The starting design was a 79-residue minibinder that sat against a PDZ domain-containing protein, with a loop running along one of the target's strands and the helices on either side of that loop adding contacts.

Target sequence: MSCKTQGVLLLCHPVTWQPSKDGERLIGRILLNKRMKDGSVPRDSGALLGLKVVGGKMTESGRLCAFITKVRKGSLADTVGHLRPGDQVLEWNGRFLQGATFKEVYNIILESKPEPQVELVVSRPIG

Starting design: QGPSEAFARRFAENMLRSLGVSSEEAASIFRSVIEASDKFQIGFGYNEQGVRQFLLAFLEHDPKYAALAERMRAYIRSQ

Here is the predicted structure of the unmutated complex.
């Protein structure tokens, strides 16, 4: 089995960043694992992630987008994902958030609650 | 809690009261909104649009608030 698939790549390299095709953004692929060392998923595992996402935000481009608005210091989003407020979330567990309304993003994130991990694709501007 | 969160709380509670919710229940609903936001990693802007969007989504997902969600949808349409 190779590390060429997105899921396998993230297991080999849980956080990767690469430039977008146009060179203006960094695209991050991040795996945040909710599982404890004993294999269990805590009841409040969502709080361990320590991030908040606002979906359905209309941008100047006229496109609905989802953005990280909070990252709690010391959380998985902070220490493993190195995520920042202002990062755009392109995908959540394989579901596209670009073009999605606030309610659609709400449903996508809520439906992912039982999963033991969150795989994110994010975008941030290069400098 | 910061000034923007205080605005969001007051706006949400005032809106709920205008839809016929008691002050006690409005406060309880807003606490549940904050808990859901933290639990599910879903935020909202601490402004009128953000509060309306999150509050409506929250109410629509809980069957015990179905009637309130409908009243809120009707209110938003009347704007």
């Amino acid at each position: 089995m190779s590390c060429k698939t997105q899921g396998v790549l993230l297991l080999c390299h849980p956080v990767t960043w690469q430039p977008s095709k146009d060179g203006e953004r960094l695209i991050g692929r991040i795996l945040l694992n909710k599982r404890m060392k004993d294999g269990s998923v805590p009841r409040d595992s969502g709080a361990l992630l320590g991030l908040k996402v606002v979906g359905g935000k209309m941008t100047e481009s006229g496109r609905l987008c989802a953005f990280i608005t909070k990252v709690r210091k010391g959380s998985l989003a902070d220490t493993v994902g190195h995520l920042r407020p202002g990062d755009q979330v392109l995908e959540w567990n394989g579901r596209f958030l670009q073009g999605a309304t606030f309610k659609e993003v709400y449903n996508i994130i809520l439906e992912s609650k039982p999963e033991p991990q969150v795989e994110l694709v994010v975008s941030r501007p290069i400098g | 809690q910061g000034p923007s969160e205080a605005f969001a709380r007051r706006f949400a509670e005032n809106m709920l009261r205008s839809l016929g919710v008691s002050s006690e229940e409005a406060a309880s609903i807003f606490r549940s909104v904050i808990e859901a936001s933290d639990k599910f990693q879903i935020g909202f802007g601490y402004n009128e649009q953000g509060v309306r969007q999150f509050l409506l989504a929250f109410l629509e997902h809980d069957p015990k608030y179905a009637a309130l969600a409908e009243r809120m949808r009707a209110y938003i349409r009347s704007q």

In the binder's loop, Q41 and G43 made backbone hydrogen bonds with target V53, while I42 rested on target Y106 and I109. The binder's second helix reached target K52, L110 and K113, and its third lay along the target helix bearing F102, K103 and Y106. All structures and changes in binding described here were predicted, not measured.

The first variant was G43->T, at a loop glycine that paired with the backbone of target V53. The predicted change in binding was a decrease. Threonine kept that bond and added contact with target T69, but contacts around target K52 shifted and binder Q41 stopped packing against target G46. A branched side chain here may have disturbed the seating of the loop.

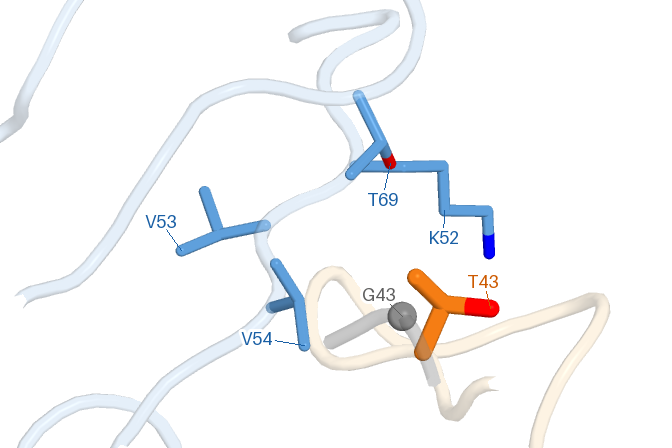
G43->T beside target K52, V53, V54 and T69, with the old side chain in gray, the new one in orange and target residues in blue. Here and below, any dashes link polar atoms that lie close in one sampled model; some don't hold up in repeat predictions, and the text doesn't count them.

Q41->I and Q53->V came together. Binder Q41 had hydrogen-bonded to the backbone of target G46 and nestled against L49 and L51, while binder Q53 lay on target F102. The pair was likely a large setback for binding. No reliable bound arrangement emerged, so contacts could not explain the loss, and neither replacement could be singled out.

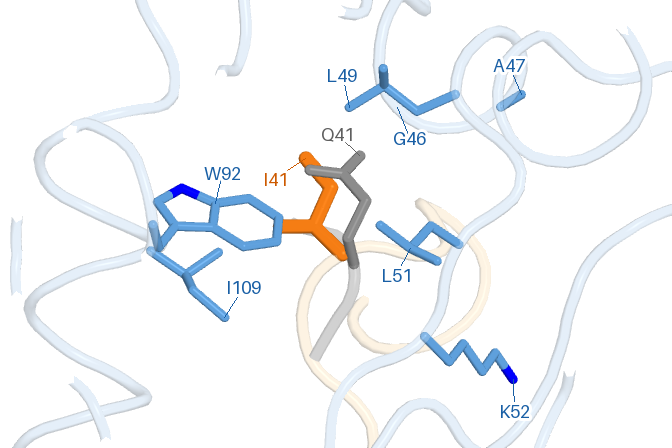
Q41->I near target G46, L49, L51 and W92.

Q41->L changed only the glutamine that bonded to target G46. This form of the binder was predicted to grip less tightly than the starting design. Leucine touched target G46, L49 and W92 and preserved the backbone pairing with V53, but its side chain could offer no hydrogen bond. Despite its hydrophobic lining, this pocket appeared to want a polar partner for its backbone groups.

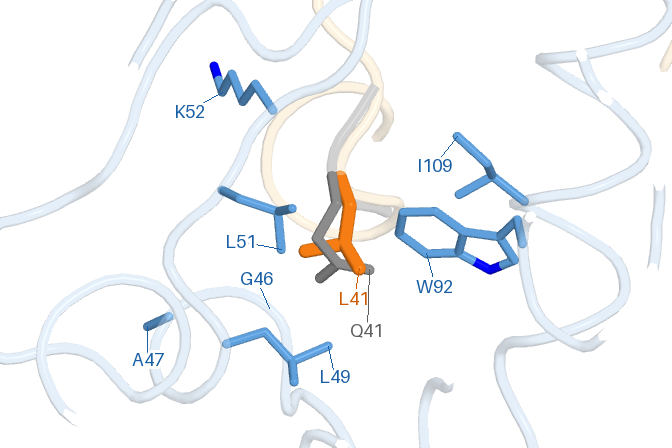
Q41->L near target G46, L49, L51 and W92.

The next variant combined F40->D, G43->I and Q53->L. The old residues had, respectively, covered target L110 and K113, paired with target V53 and touched target F102. Our calculations indicated that the combination strongly disfavored complex formation. The binder could not be placed with confidence. A charge beside a hydrophobic patch and added bulk in the loop were both plausible causes, but neither was isolated.

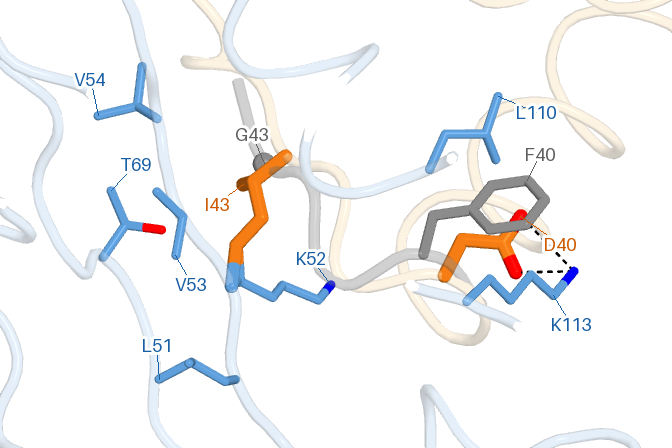
G43->I and F40->D with target V53, T69, L110 and K113.

F40->E and Q53->M replaced the ring on target L110 and K113 and the glutamine on target F102. With both in place, the target was predicted to be engaged far worse than by the starting design. The new residues kept those partners, and the glutamate even formed a salt bridge with target K113. That charge pair may have been poor compensation for lost hydrophobic cover on L110, though the methionine could also have contributed.

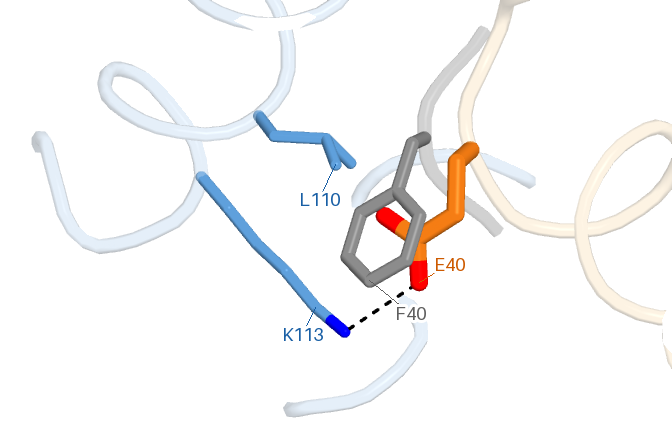
F40->E beside target L110 and K113.

H61->N altered a third-helix residue that leaned on target L110. Predicted binding increased, and this became the best design so far. Asparagine retained the contact and added a hydrogen bond to target N107. Its short amide probably suited a spot where the target's hydrophobic face gave way to polar surface.

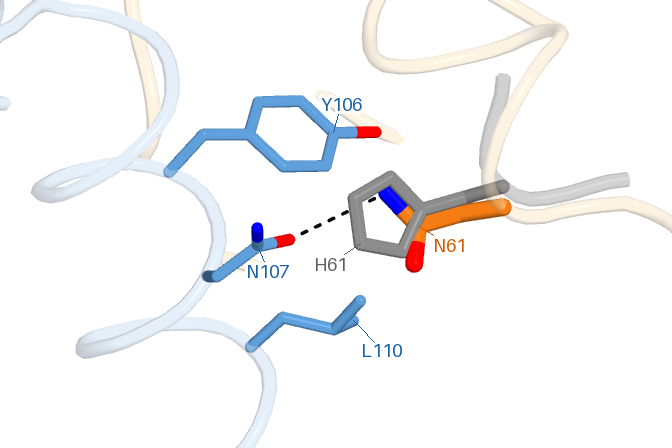
H61->N with target Y106, N107 and L110.

On that background came K39->R and I42->V. The lysine had been close to the like-charged target K113, and the isoleucine had rested on target Y106 and I109. The pair was likely an improvement in binding, and both were carried forward. Valine touched target F102 as well, while arginine only grazed target G46. Binder F40 gained contact with target Y106, although binder D38 lost its salt bridge to target K52. Reduced repulsion or a better-seated loop could each have accounted for the gain.

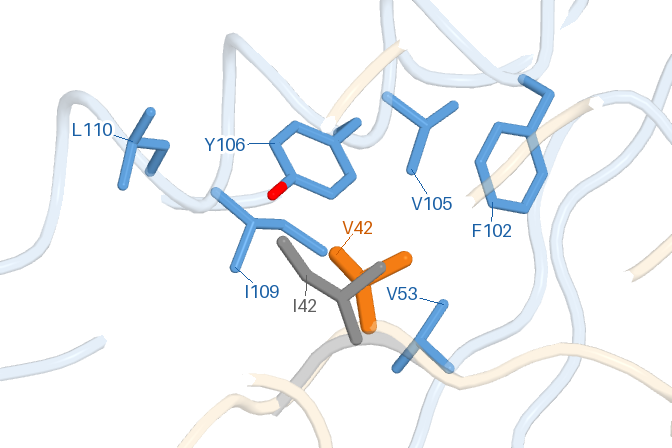
I42->V among target V53, F102, Y106 and I109.

G43->M and F58->I changed the glycine paired with target V53 and a third-helix phenylalanine that just brushed target Y106. This form was expected to hold the target far less tightly than the best design so far. It gave no trustworthy model of the complex. The result fitted a preference for glycine in the loop, but removing the phenylalanine might also have unsettled the binder's own fold.

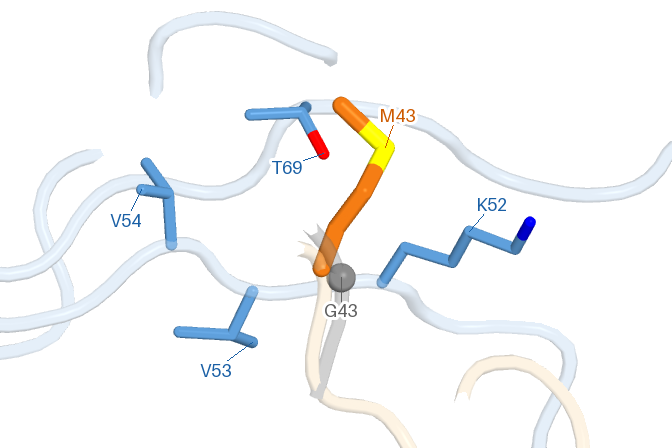
G43->M beside target K52, V53, V54 and T69.

Q41->N shortened the loop amide, which at this stage bonded to the backbone of target G46 and touched L49 and W92. The calculations indicated a roughly neutral effect on complex formation, and the replacement was not kept. Asparagine hydrogen-bonded to the backbones of target G46 and L51, and the salt bridge from binder D38 to target K52 returned. Set beside the leucine result, this suggested that the amide mattered more than side-chain length.

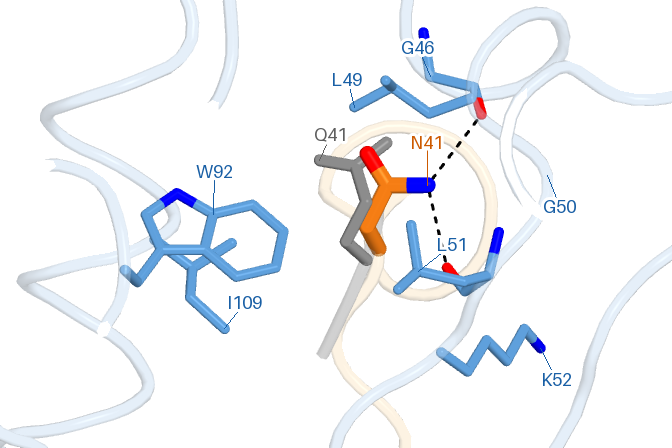
Q41->N with target G46, L49, G50 and L51.

S37->D replaced a second-helix serine that made a backbone hydrogen bond to target K52. With aspartate in place, modelled engagement was worse than for the best design so far. The bond survived and a salt bridge to the same lysine appeared, so the contacts did not explain the decline. One possibility was the cost of placing another acid directly beside binder D38.

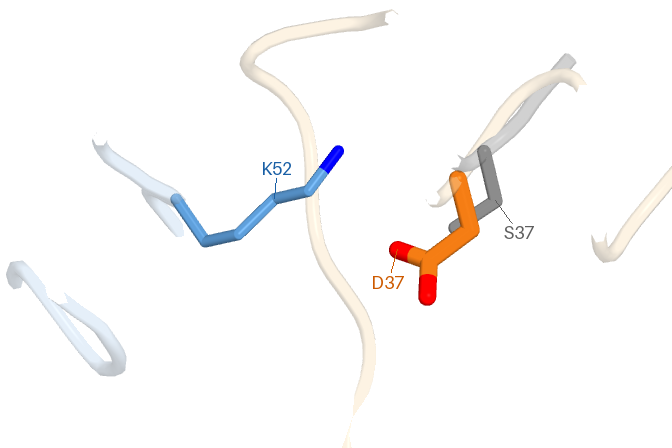
S37->D beside target K52.

F40->M exchanged the ring that now lay across target Y106, I109 and L110 for a flexible hydrophobic chain. The computed change in binding was essentially none, and phenylalanine stayed. Methionine held on to target Y106 and L110 but not I109, while binder F44 picked up target F102. The position apparently did not require an aromatic ring.

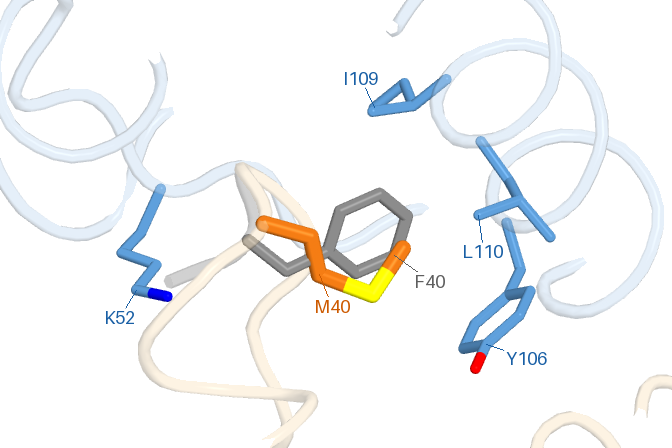
F40->M with target K52, Y106, I109 and L110.

V33->M, F40->L and Q41->N were made together. Binder V33 had no lasting contact with the target, F40 covered the patch around target L110, and Q41 bonded to target G46. The set was a predicted improvement and became the best design so far. Leucine lay on target Y106, L110 and K113, asparagine again bonded to the backbones of target G46 and L51, and binder D38 regained its salt bridge. Methionine made no steady contact either. Since Q41->N alone had been neutral, the gain probably depended on another replacement or on the combination.

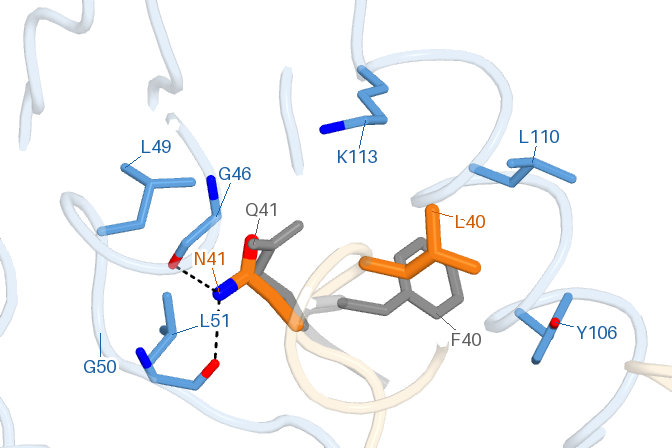
Q41->N and F40->L with target G46, L51, Y106, L110 and K113.

F54->W enlarged a third-helix ring seated against target F102 and Y106. The tryptophan form was predicted to grip much less tightly. It touched the same residues, but binder L40 lost contact with target Y106, and binder N61 lost its hydrogen bond to target N107. The larger ring seemed to wedge its neighbors away from the target helix.

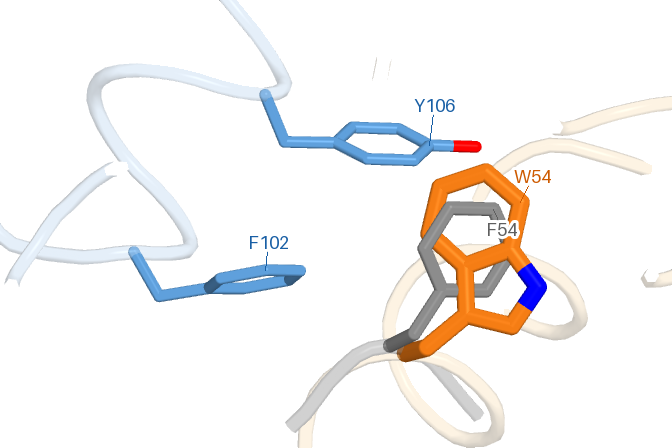
F54->W against target F102 and Y106.

V42->W put a large ring at the loop position resting on target Y106 and I109. By our calculations, it strongly disfavored complex formation. Tryptophan kept those partners and also reached target V53, V54, G55, F102 and V105. That wider reach probably reflected crowding between the target's strand and helix, in a space that had accommodated valine or isoleucine.

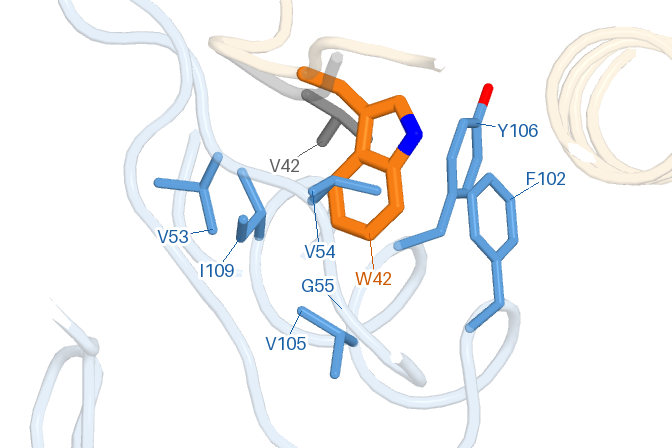
V42->W among target V53, V54, F102, V105, Y106 and I109.

E60->Q removed the charge from a third-helix residue that formed a salt bridge with target K103. With glutamine there, the target was predicted to be engaged about as well as by the best design so far, which was retained. A hydrogen bond to the same lysine took the place of the bridge, suggesting that a neutral polar partner was enough.

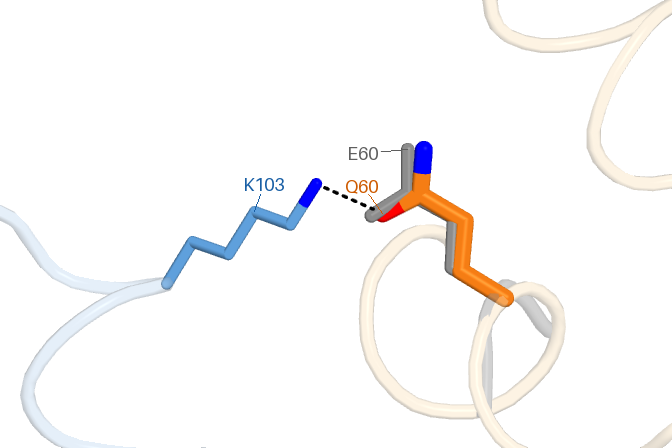
E60->Q beside target K103.

D38->E, Q53->L and N61->K changed, in that order, the salt-bridge partner of target K52, a contact with target F102 and the hydrogen-bond partner of target N107. Computed binding decreased. Glutamate scarcely reached K52, leucine stayed on F102, and lysine kept target L110 while losing Y106 and N107. Given the earlier gain from H61->N, losing the asparagine was a reasonable suspect, although this variant did not isolate it.

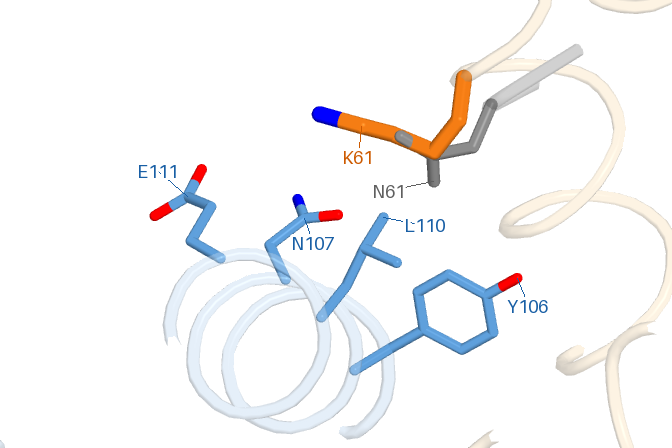
N61->K with target Y106, N107, L110 and E111.

A57->F replaced a small third-helix residue facing target Y106. It was likely a major setback for binding. The ring spread over target F102, K103 and Y106, but binder E60 lost its salt bridge, N61 its hydrogen bond and L40 its contact with target K113. As with F54->W, extra bulk appeared to prevent the helices from sitting closely together.

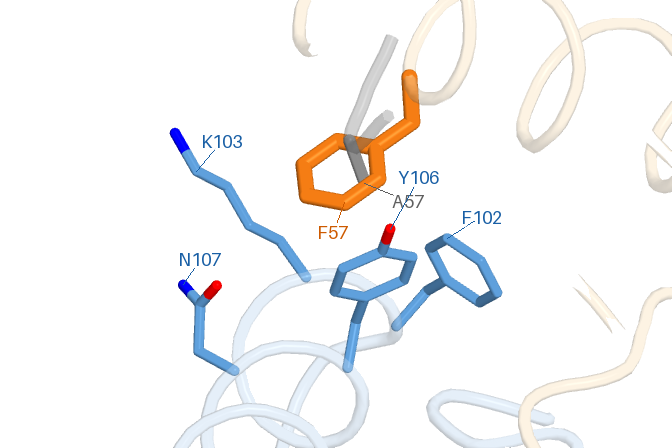
A57->F against target F102, K103, Y106 and N107.

D38->S, F44->L and Q53->R altered the aspartate paired with target K52 and residues in the loop and third helix that touched target F102. This form was expected to grip about as tightly as the best design so far, and it was not adopted. Serine only skimmed target A47 and K52, leucine had no consistent contact, and arginine remained on F102. Binder L40 gained target I109 and a backbone hydrogen bond to K52. The lost contacts may have been minor, or offset by these gains.

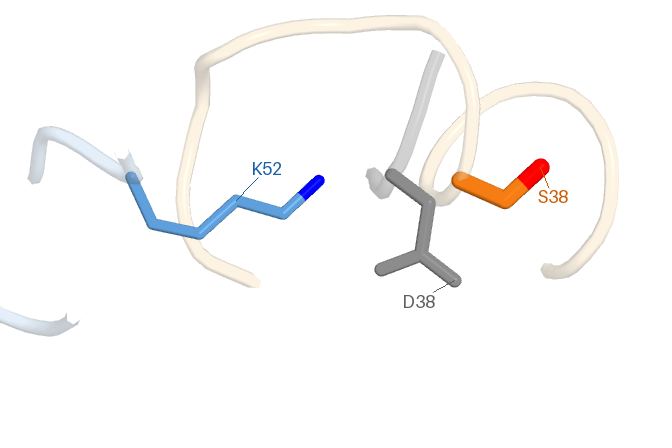
D38->S beside target K52.

The best design overall carried V33->M, K39->R, F40->L, Q41->N, I42->V and H61->N. It was predicted to bind far better than the starting design, with a confidently modelled interface.

Final design: QGPSEAFARRFAENMLRSLGVSSEEAASIFRSMIEASDRLNVGFGYNEQGVRQFLLAFLENDPKYAALAERMRAYIRSQ

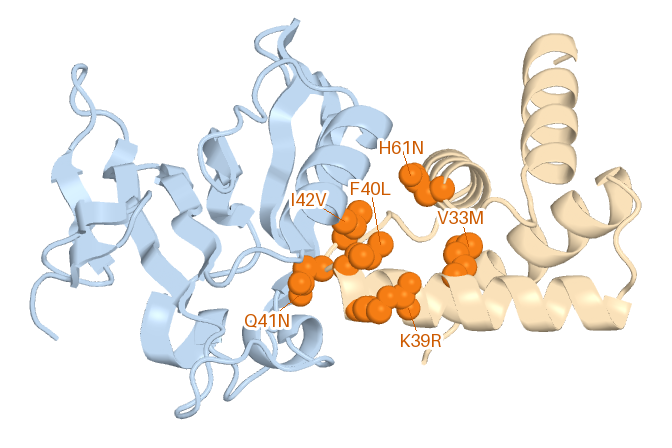
The whole final complex, with the target in pale blue, the binder in pale orange and side chains that differ from the start as orange spheres.

The predictions favored a binder loop that paired its backbone with target V53, with an amide at position 41 to bond to the backbone around target G46, a modest aliphatic residue at 42 and glycine at 43. Binder position 40 did best as a hydrophobic residue over target Y106 and L110, with phenylalanine, methionine and leucine all accommodated. On the binder's third helix, they favored phenylalanine at 54 and alanine at 57 against the target's aromatic patch of F102 and Y106, asparagine at 61 for target N107, and either glutamate or glutamine at 60 for target K103.

They argued against extra bulk at binder positions 42, 43, 54 and 57, a purely hydrophobic side chain at 41 and aspartate at 37. Acids at 40 also looked unfavorable, though they were tried only alongside other replacements. Added salt bridges and wider contact did not in themselves improve predicted binding, which seemed to depend more on side chains that fitted without displacing their neighbors.